# A minibinder on the strands and loops of a DUF6916 protein

The surface covered here belonged to a DUF6916 domain-containing protein from Alcanivoracaceae: a stretch of strands bearing both nonpolar and polar side chains, bordered by loops. A 68-residue minibinder lay against it with two helices and a long N-terminal loop. Structures and outcomes alike were computed, and none of these binders was made or tested.

Target sequence: MSDLLTLAQAHAACGSTFVTRVRSTAGEVCVPLLLEQVTESPARSGYVQFALLFTAPAAQPLVQATFLLTHDTLGETPVFLVPVGQRGDLIEYEAVFSYPEPTEPAGT

Starting binder: QNFKEFRIKSDIQPSVEIPRSFQELQLRWLETLIREYEAEGLELSPEEREMLIFLKRSEFYLREPLAQ

Backbone model:
């Protein structure tokens, strides 16, 4: 399974486009998701936490679900997307990351 | 403070299936962090109060399919 997106990767990718493959009765298509905003708070209790705001075309509305997102430089990462609003012909999706910081040192 | 719900009806599904066990782990991590934030109560900074809203919204929507 692909690695979880890190906060550093999120900041580096802000303003760029992710893609997810979806299927419907009409077949399979790719949906572009623009990462518009990263919101973070200070680390707490050994956890990393941050929220992402994506926008994507309203013509291909995504229900809340975990999607595998791909990015040209970051590869693949699973993301739980929740639709939270609509801005014109774009739907806004929120993705929240909350996970323990890895504590293992680099191996030899 | 509760968030407003926004819901979509669509037949579109992810093409790649993510295991339920991964989603269950994400939910447990959210629950742990929410508990830590709520224990701080009124001492949360504005940024932390905003993050708590994000955490609780994600927990709410993730819990629905897992409770099924």
């Amino acid at each position: 399974m692909s690695d979880l997106l890190t906060l550093a990767q999120a900041h580096a990718a802000c303003g760029s486009t992710f893609v997810t493959r979806v299927r419907s009765t009409a077949g399979e298509v790719c949906v572009p998701l623009l990462l518009e905003q990263v919101t973070e708070s200070p680390a707490r209790s050994g956890y990393v936490q941050f929220a992402l705001l994506f926008t994507a075309p309203a013509a291909q509305p995504l229900v809340q679900a975990t999607f595998l997102l791909t990015h040209d430089t970051l590869g693949e990462t699973p993301v739980f997307l929740v639709p939270v609003g609509q801005r014109g012909d774009l739907i806004e999706y929120e993705a929240v990351f909350s996970y323990p910081e890895p504590t293992e040192p680099a191996g030899t | 403070q509760n968030f407003k719900e926004f819901r979509i009806k669509s037949d579109i599904q992810p093409s790649v299936e993510i295991p339920r066990s991964f989603q269950e782990l994400q939910l447990r991590w959210l629950e742990t962090l929410i508990r830590e934030y709520e224990a701080e109560g009124l001492e949360l900074s504005p940024e932390e109060r905003e993050m708590l809203i994000f955490l609780k919204r994600s927990e709410f929507y993730l819990r629905e399919p897992l409770a099924q």

Each trial applied substitutions to the binder that was the best design so far, and was compared with it.

## The second helix on the target's strands

Think of trial 1, Met51 to Phe, as a predicted upgrade to binding. Methionine had packed on the target's Glu40, Ser41, Gln49 and Phe50; phenylalanine exchanged Glu40 for Ala51. A flat, rigid ring may have suited these strands better than a flexible chain. Phe51 was carried forward.

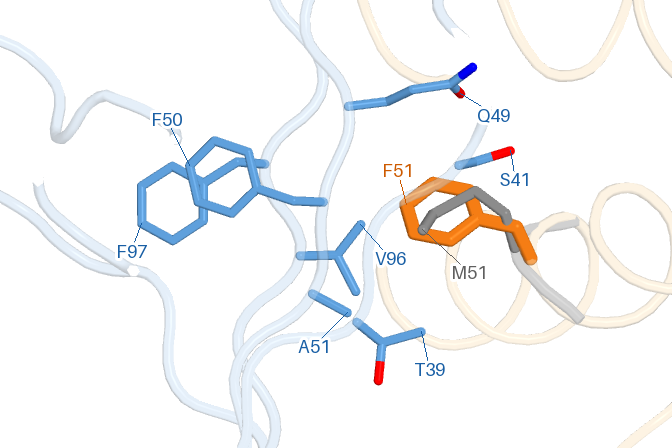
Met51 to Phe near target Ser41, Gln49, Phe50 and Ala51, with the old side chain gray, the new one orange and target residues blue. Only one of the repeated predictions is pictured each time, with dashes for its possible hydrogen bonds; some don't hold up in repeat predictions, and the text doesn't count them.

Once Ser58 was changed to Ala in trial 2, binding was expected to decrease. Both side chains rested on the target's Val96, so the local contacts did not explain the loss, although the binder's Arg57 left target Val84. Serine stayed.

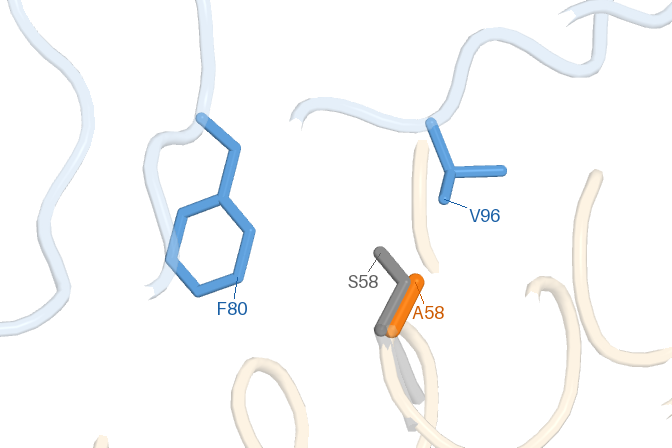
Ser58 to Ala, with target Phe80 and Val96.

With Glu36 to Gln, Phe51 to Leu and Tyr61 to Trp in trial 3, predicted binding worsened sharply. Gln36 lost the hydrogen bond to target Ser45, the smaller Leu51 no longer reached target Ser41, and Trp61 kept tyrosine's packing partners. Blame could not be assigned to any one, and none was kept.

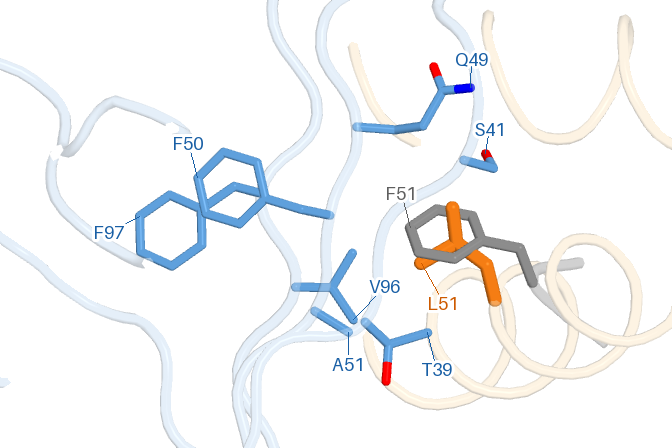
Phe51 to Leu, with target Ser41, Gln49, Phe50 and Ala51.

Trial 4's variant, Gln13 to Asp with Tyr61 to Met, was modelled as a much weaker binder and dropped. Asp13 kept the backbone pairing with target Arg23 but stopped packing against it. Met61 still touched target Gln64, Phe80 and Val82, though perhaps less snugly than a ring.

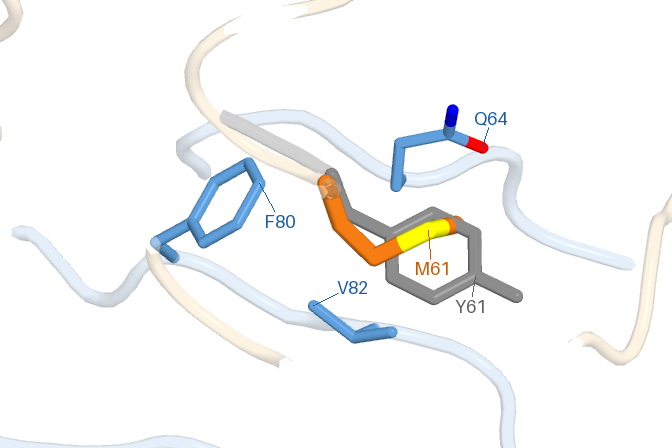
Tyr61 to Met, with target Gln64, Phe80 and Val82.

## The polar edges of the helices

Under Glu64 to His in trial 5, predicted binding was badly impaired. The binder's glutamate had hydrogen-bonded to the target's Gln64, which histidine only grazed, and binder Gln23 also came off target Thr66. This lone substitution suggested that the hydrogen bond helped seat the helix. Glu64 remained.

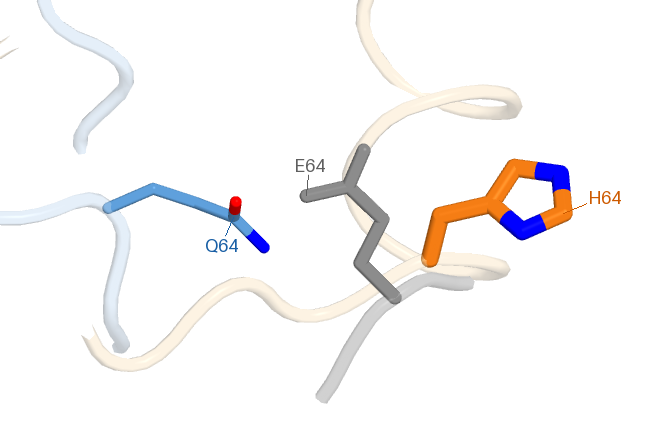
Binder Glu64 to His, with target Gln64.

Given Pro14 to Asn, Phe54 to Leu and Glu64 to Tyr in trial 6, the binder's hold was predicted to loosen greatly. Asn14 gained a hydrogen bond to the backbone of target Thr66 but left Ala65, and the binder's neighboring Ser15 lost its backbone pairing with target Arg21. Leu54 gave up target Ala51, while Tyr64 made no hydrogen bond to target Gln64. All were discarded.

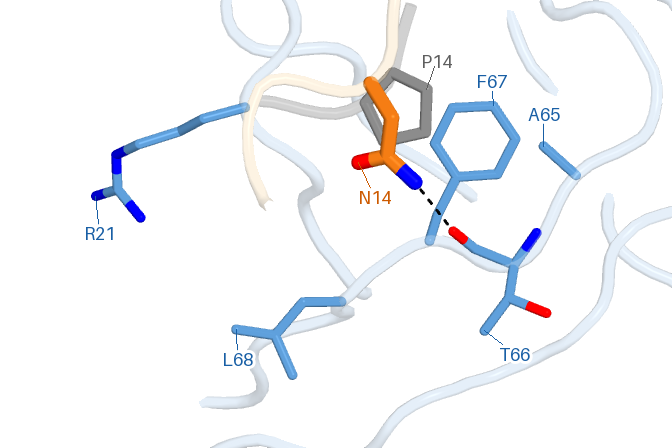
Pro14 to Asn, with target Arg21, Ala65, Thr66 and Phe67.

Trial 7 combined Glu36 to Lys, Tyr37 to Phe and Phe54 to Trp, a steep downgrade in predicted binding. Lys36 packed on target Ser45 and Tyr47 instead of hydrogen-bonding to Ser45. Phe37, lacking a hydroxyl, lost its hydrogen bonds to target Ser41 and Gln49. Trp54 added contact with target Thr39, but extra packing apparently could not replace the polar links, and the set was dropped.

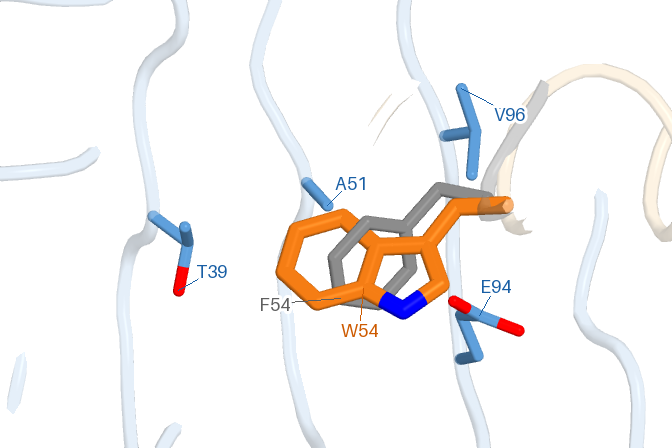
Phe54 to Trp, with target Thr39, Ala51 and Glu94.

Once Glu48 to Asn and Phe51 to Trp were introduced in trial 8, binding was expected to fall a long way. Uncharged Asn48 lost the salt bridge to target Arg44. Trp51 hydrogen-bonded to target Gln49 and shifted from Ala51 toward Pro42. The missing charge or the bulkier ring could have been responsible, and neither substitution was retained.

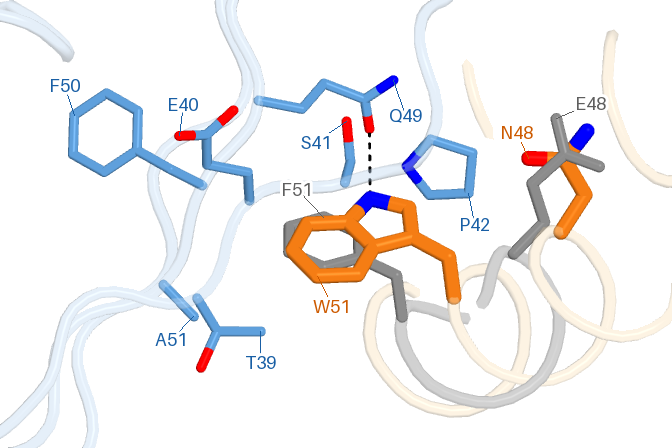
Phe51 to Trp and Glu48 to Asn, with target Ser41, Pro42, Gln49, Phe50 and Ala51.

With Glu36 to Asn, Glu48 to Asp and Glu64 to Ala in trial 9, computed binding worsened severely. Asp48 kept the salt bridge to target Arg44 and added a hydrogen bond to Ser41. Asn36 and Ala64, however, lost their bonds to target Ser45 and Gln64 respectively, the likelier causes. The variant was set aside.

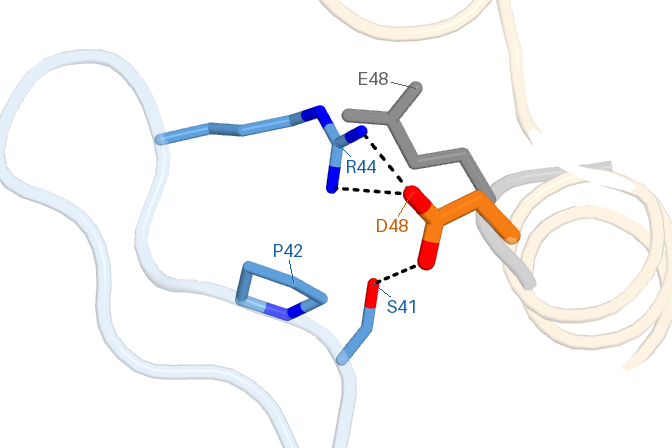
Glu48 to Asp, with target Ser41, Pro42 and Arg44.

## The binder's loop and the adjoining helices

The variant of trial 10, with Asp11 to Thr, Ser15 to Asn and Glu64 to Lys, was predicted to be a far weaker binder. Thr11 lost the hydrogen bond to target Thr25, and Asn15 lost serine's bonds to the backbone of target Arg21, Val22 and Arg23. Lys64 found no steady partner. With both loop and helix disturbed, no single cause stood out, and nothing was kept.

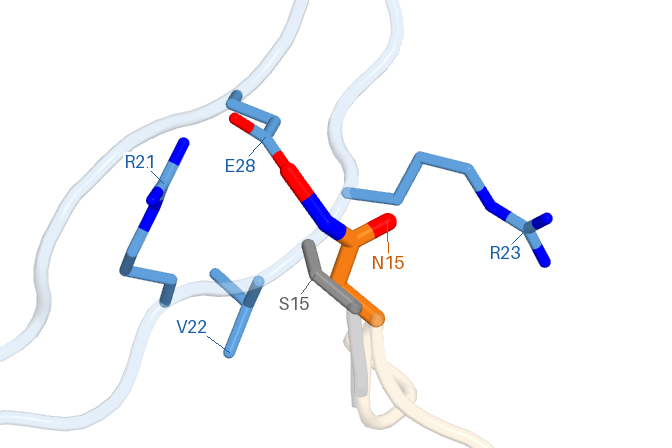
Ser15 to Asn, with target Arg21, Val22, Arg23 and Glu28.

Under Ile8 to Val and Leu33 to Met in trial 11, predicted binding improved. Val8 stayed on target Pro61 and Pro83 while trading Ile91 for Val63. Met33 kept leucine's partners, target Arg44, Tyr47 and Gln49, and the binder's Phe51 and Phe54 both gained contact with target Val96. A subtle reseating may have helped, though neither substitution could be credited alone. Both were carried forward.

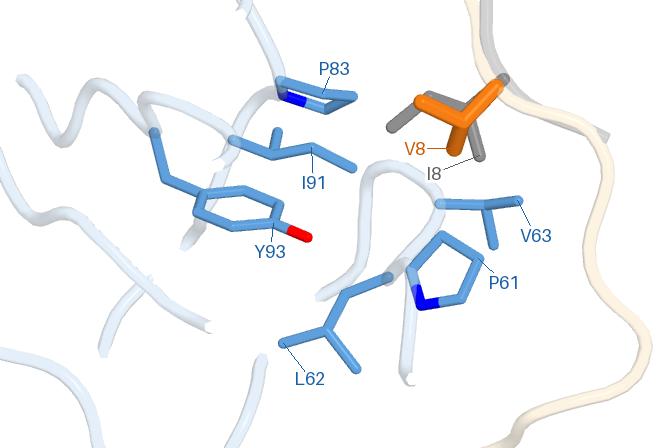
Ile8 to Val, with target Pro61, Val63, Pro83 and Ile91.

With Phe54 to Lys in trial 12, the binder's grip was expected to stay about level. Lysine still packed on target Ala51 and Glu94, losing Val96 but forming a salt bridge with Glu94. Charge pairing seemed to offset the lost ring, and Phe54 stayed for now.

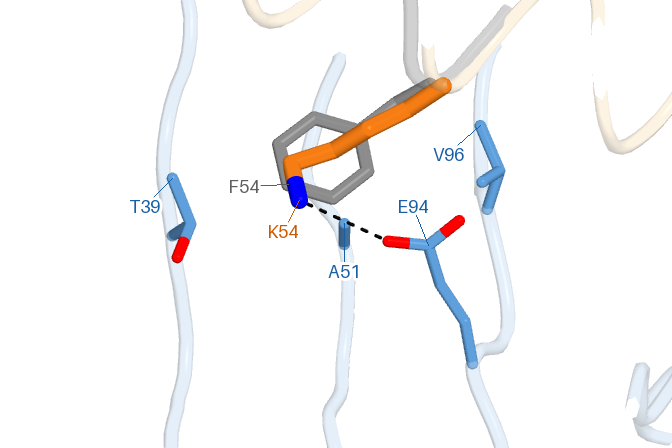
Phe54 to Lys, with target Ala51, Glu94 and Val96.

Think of trial 13, Glu48 to Arg, Arg57 to Leu and Tyr61 to Arg, as a major predicted downgrade. No reliable bound arrangement emerged, so the new contacts were unknown. The substitutions removed the salt-bridge partners of target Arg44 and Glu94 and replaced the ring on target Phe80 and Val82 with a charge, any of which could have hurt. They were rejected.

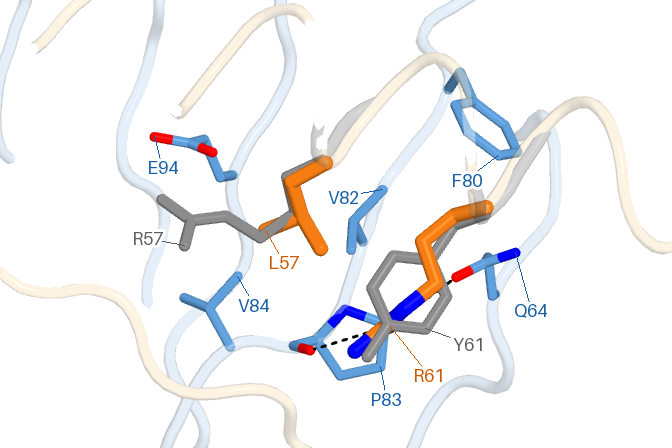
Tyr61 to Arg and Arg57 to Leu, with target Gln64, Phe80, Val82 and Glu94.

Once Phe22 to Glu, Phe54 to Lys and Pro65 to Val were combined in trial 14, binding was expected to increase. Phe22 had packed on target Leu4 and Pro78; glutamate instead met Met1 and hydrogen-bonded to Ser2. Lys54 again paired with target Glu94. Val65 packed on target Gln64, which proline had only brushed, and on Phe80. Since Lys54 alone had been neutral, the gain probably involved one or both of the others. All three were carried forward.

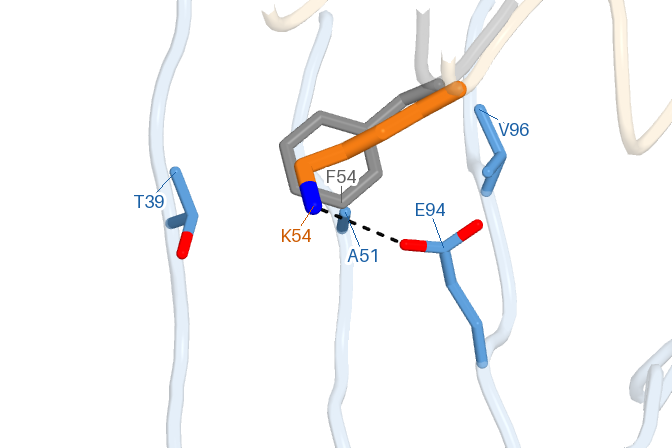
Phe54 to Lys, with target Thr39, Ala51, Glu94 and Val96.

With Ser10 to Met, Ser15 to Glu and Glu48 to Asp in trial 15, predicted binding worsened. Met10 lost the hydrogen bond to the backbone of target Pro61. Glu15 gained a salt bridge to target Arg21 but gave up serine's bonds to Glu28 and the Val22 and Arg23 backbone. Asp48 still paired with target Arg44. Small hydroxyl side chains may have fitted the loop better, and the set was dropped.

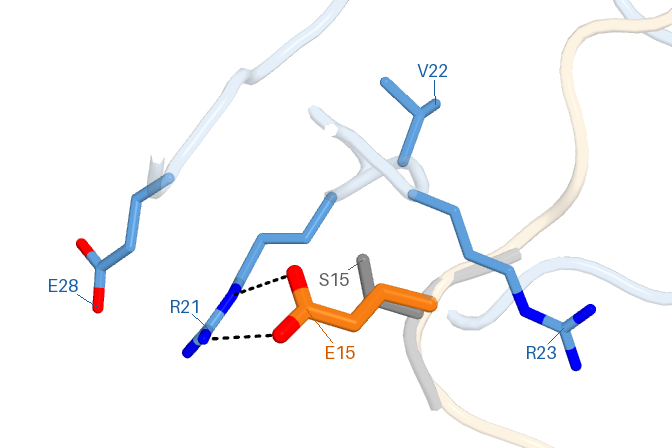
Ser15 to Glu, with target Arg21, Val22, Arg23 and Glu28.

Trial 16's variant, Phe6 to Leu, was modelled as a weaker binder. Leucine touched the same target residues, Pro83, Val84 and Gly85, perhaps covering them less fully. Farther away, binder Glu22 and Glu64 lost their hydrogen bonds to target Ser2 and Gln64, for no evident reason. Phe6 was retained.

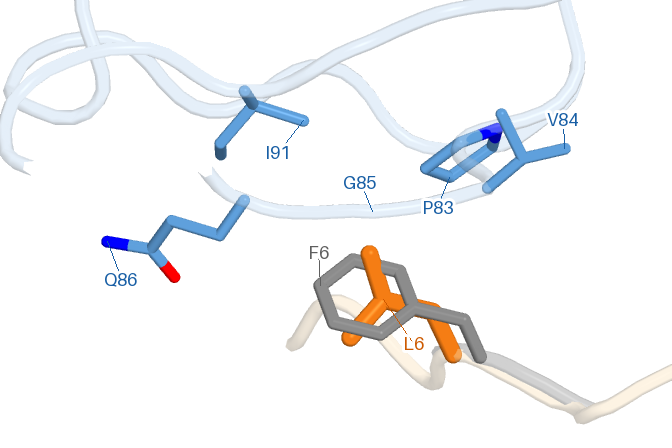
Phe6 to Leu, with target Pro83, Val84 and Gly85.

## The target's Arg44 loop and nearby strands

Under Leu25 to Glu, Glu36 to Arg and Glu48 to Asp in trial 17, predicted binding was roughly preserved. Glu25 packed on target Met1 as leucine had. Arg36 still hydrogen-bonded to target Ser45, now through that residue's backbone, and Asp48 kept the salt bridge to target Arg44. The surviving links may explain the tolerance, but the best design so far stood.

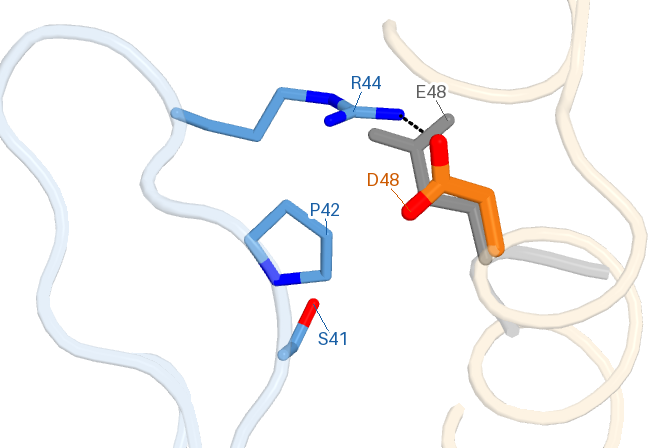
Glu48 to Asp, with target Ser41, Pro42 and Arg44.

Given Lys9 to Ser, Phe51 to Ile and Leu55 to Lys in trial 18, the binder's hold was predicted to loosen drastically. It adopted a different pose, in which Ile51 had no lasting contact in place of the ring's packing on target Ser41, Gln49, Phe50 and Val96. Lys55, formerly a peripheral leucine, paired with target Glu94, while position 9 remained marginal. Losing the ring or adding the charge may have moved the binder, and none was kept.

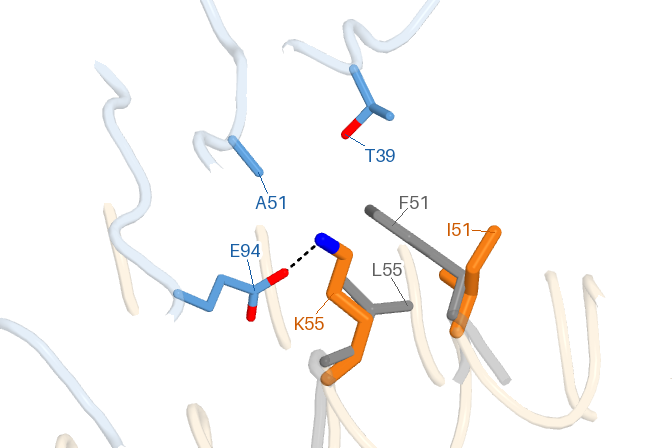
Phe51 to Ile and Leu55 to Lys, with the old binder laid onto the new pose, beside target Thr39, Ala51 and Glu94.

Think of trial 19, Glu48 to Asp alone, as neutral for predicted binding. The shorter acid left target Pro42 but kept the salt bridge to Arg44, suggesting that charge mattered more than length and that trial 15's loss arose in the binder's loop. Glu48 stayed.

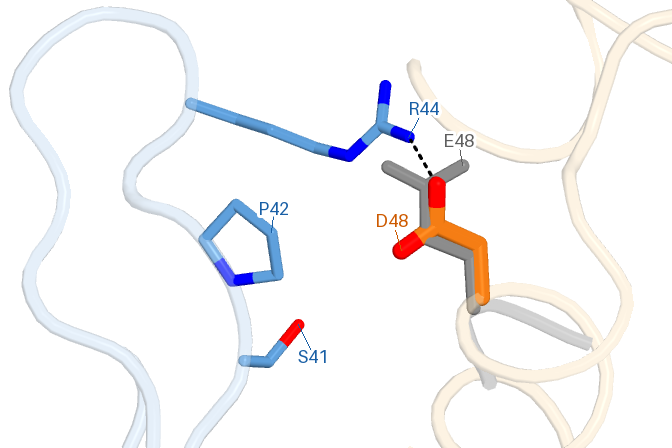
Glu48 to Asp, with target Pro42 and Arg44.

## The whole interface

The best design overall came from trial 14 and carried Val8, Glu22, Met33, Phe51, Lys54 and Val65. It was predicted to bind far better than the start, with a confidently modelled interface.

Final binder: QNFKEFRVKSDIQPSVEIPRSEQELQLRWLETMIREYEAEGLELSPEEREFLIKLKRSEFYLREVLAQ

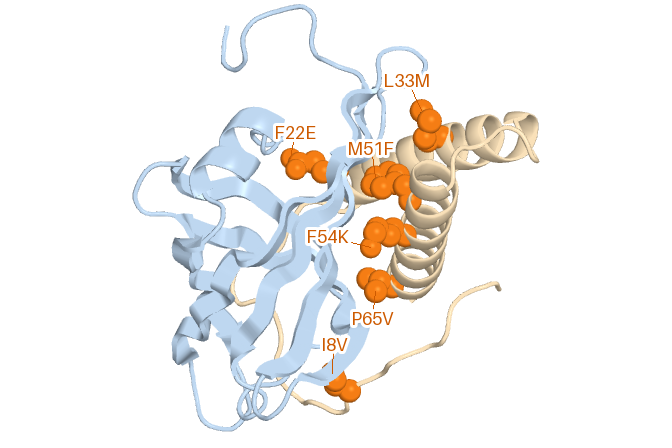
The final complex, with the target pale blue, the binder pale orange and side chains that differ from the start as orange spheres.

On the target's nonpolar patches, the predictions favored phenylalanine at binder position 51, over target Gln49, Phe50 and Val96, and at position 6, over Pro83 to Gly85. Designs retaining binder Tyr61 on target Phe80 and Val82 also fared best, though its replacements were never tried alone.

On the polar rim, they favored glutamate at binder position 64 for target Gln64, either acid at 48 for target Arg44, and hydrogen bonding from positions 36 and 37 to target Ser45, Ser41 and Gln49. Beside target Glu94, binder Arg57 supplied a salt bridge, and position 54 accepted lysine or phenylalanine. Val8 with Met33, and Glu22 with Lys54 and Val65, were supported as groups.

The predictions also favored keeping binder Ser58 and the Gln13, Pro14 and Ser15 segment along target Arg21 to Arg23. They argued against replacing Glu64, shrinking Phe6, or trading existing hydrogen bonds and salt bridges for extra bulk.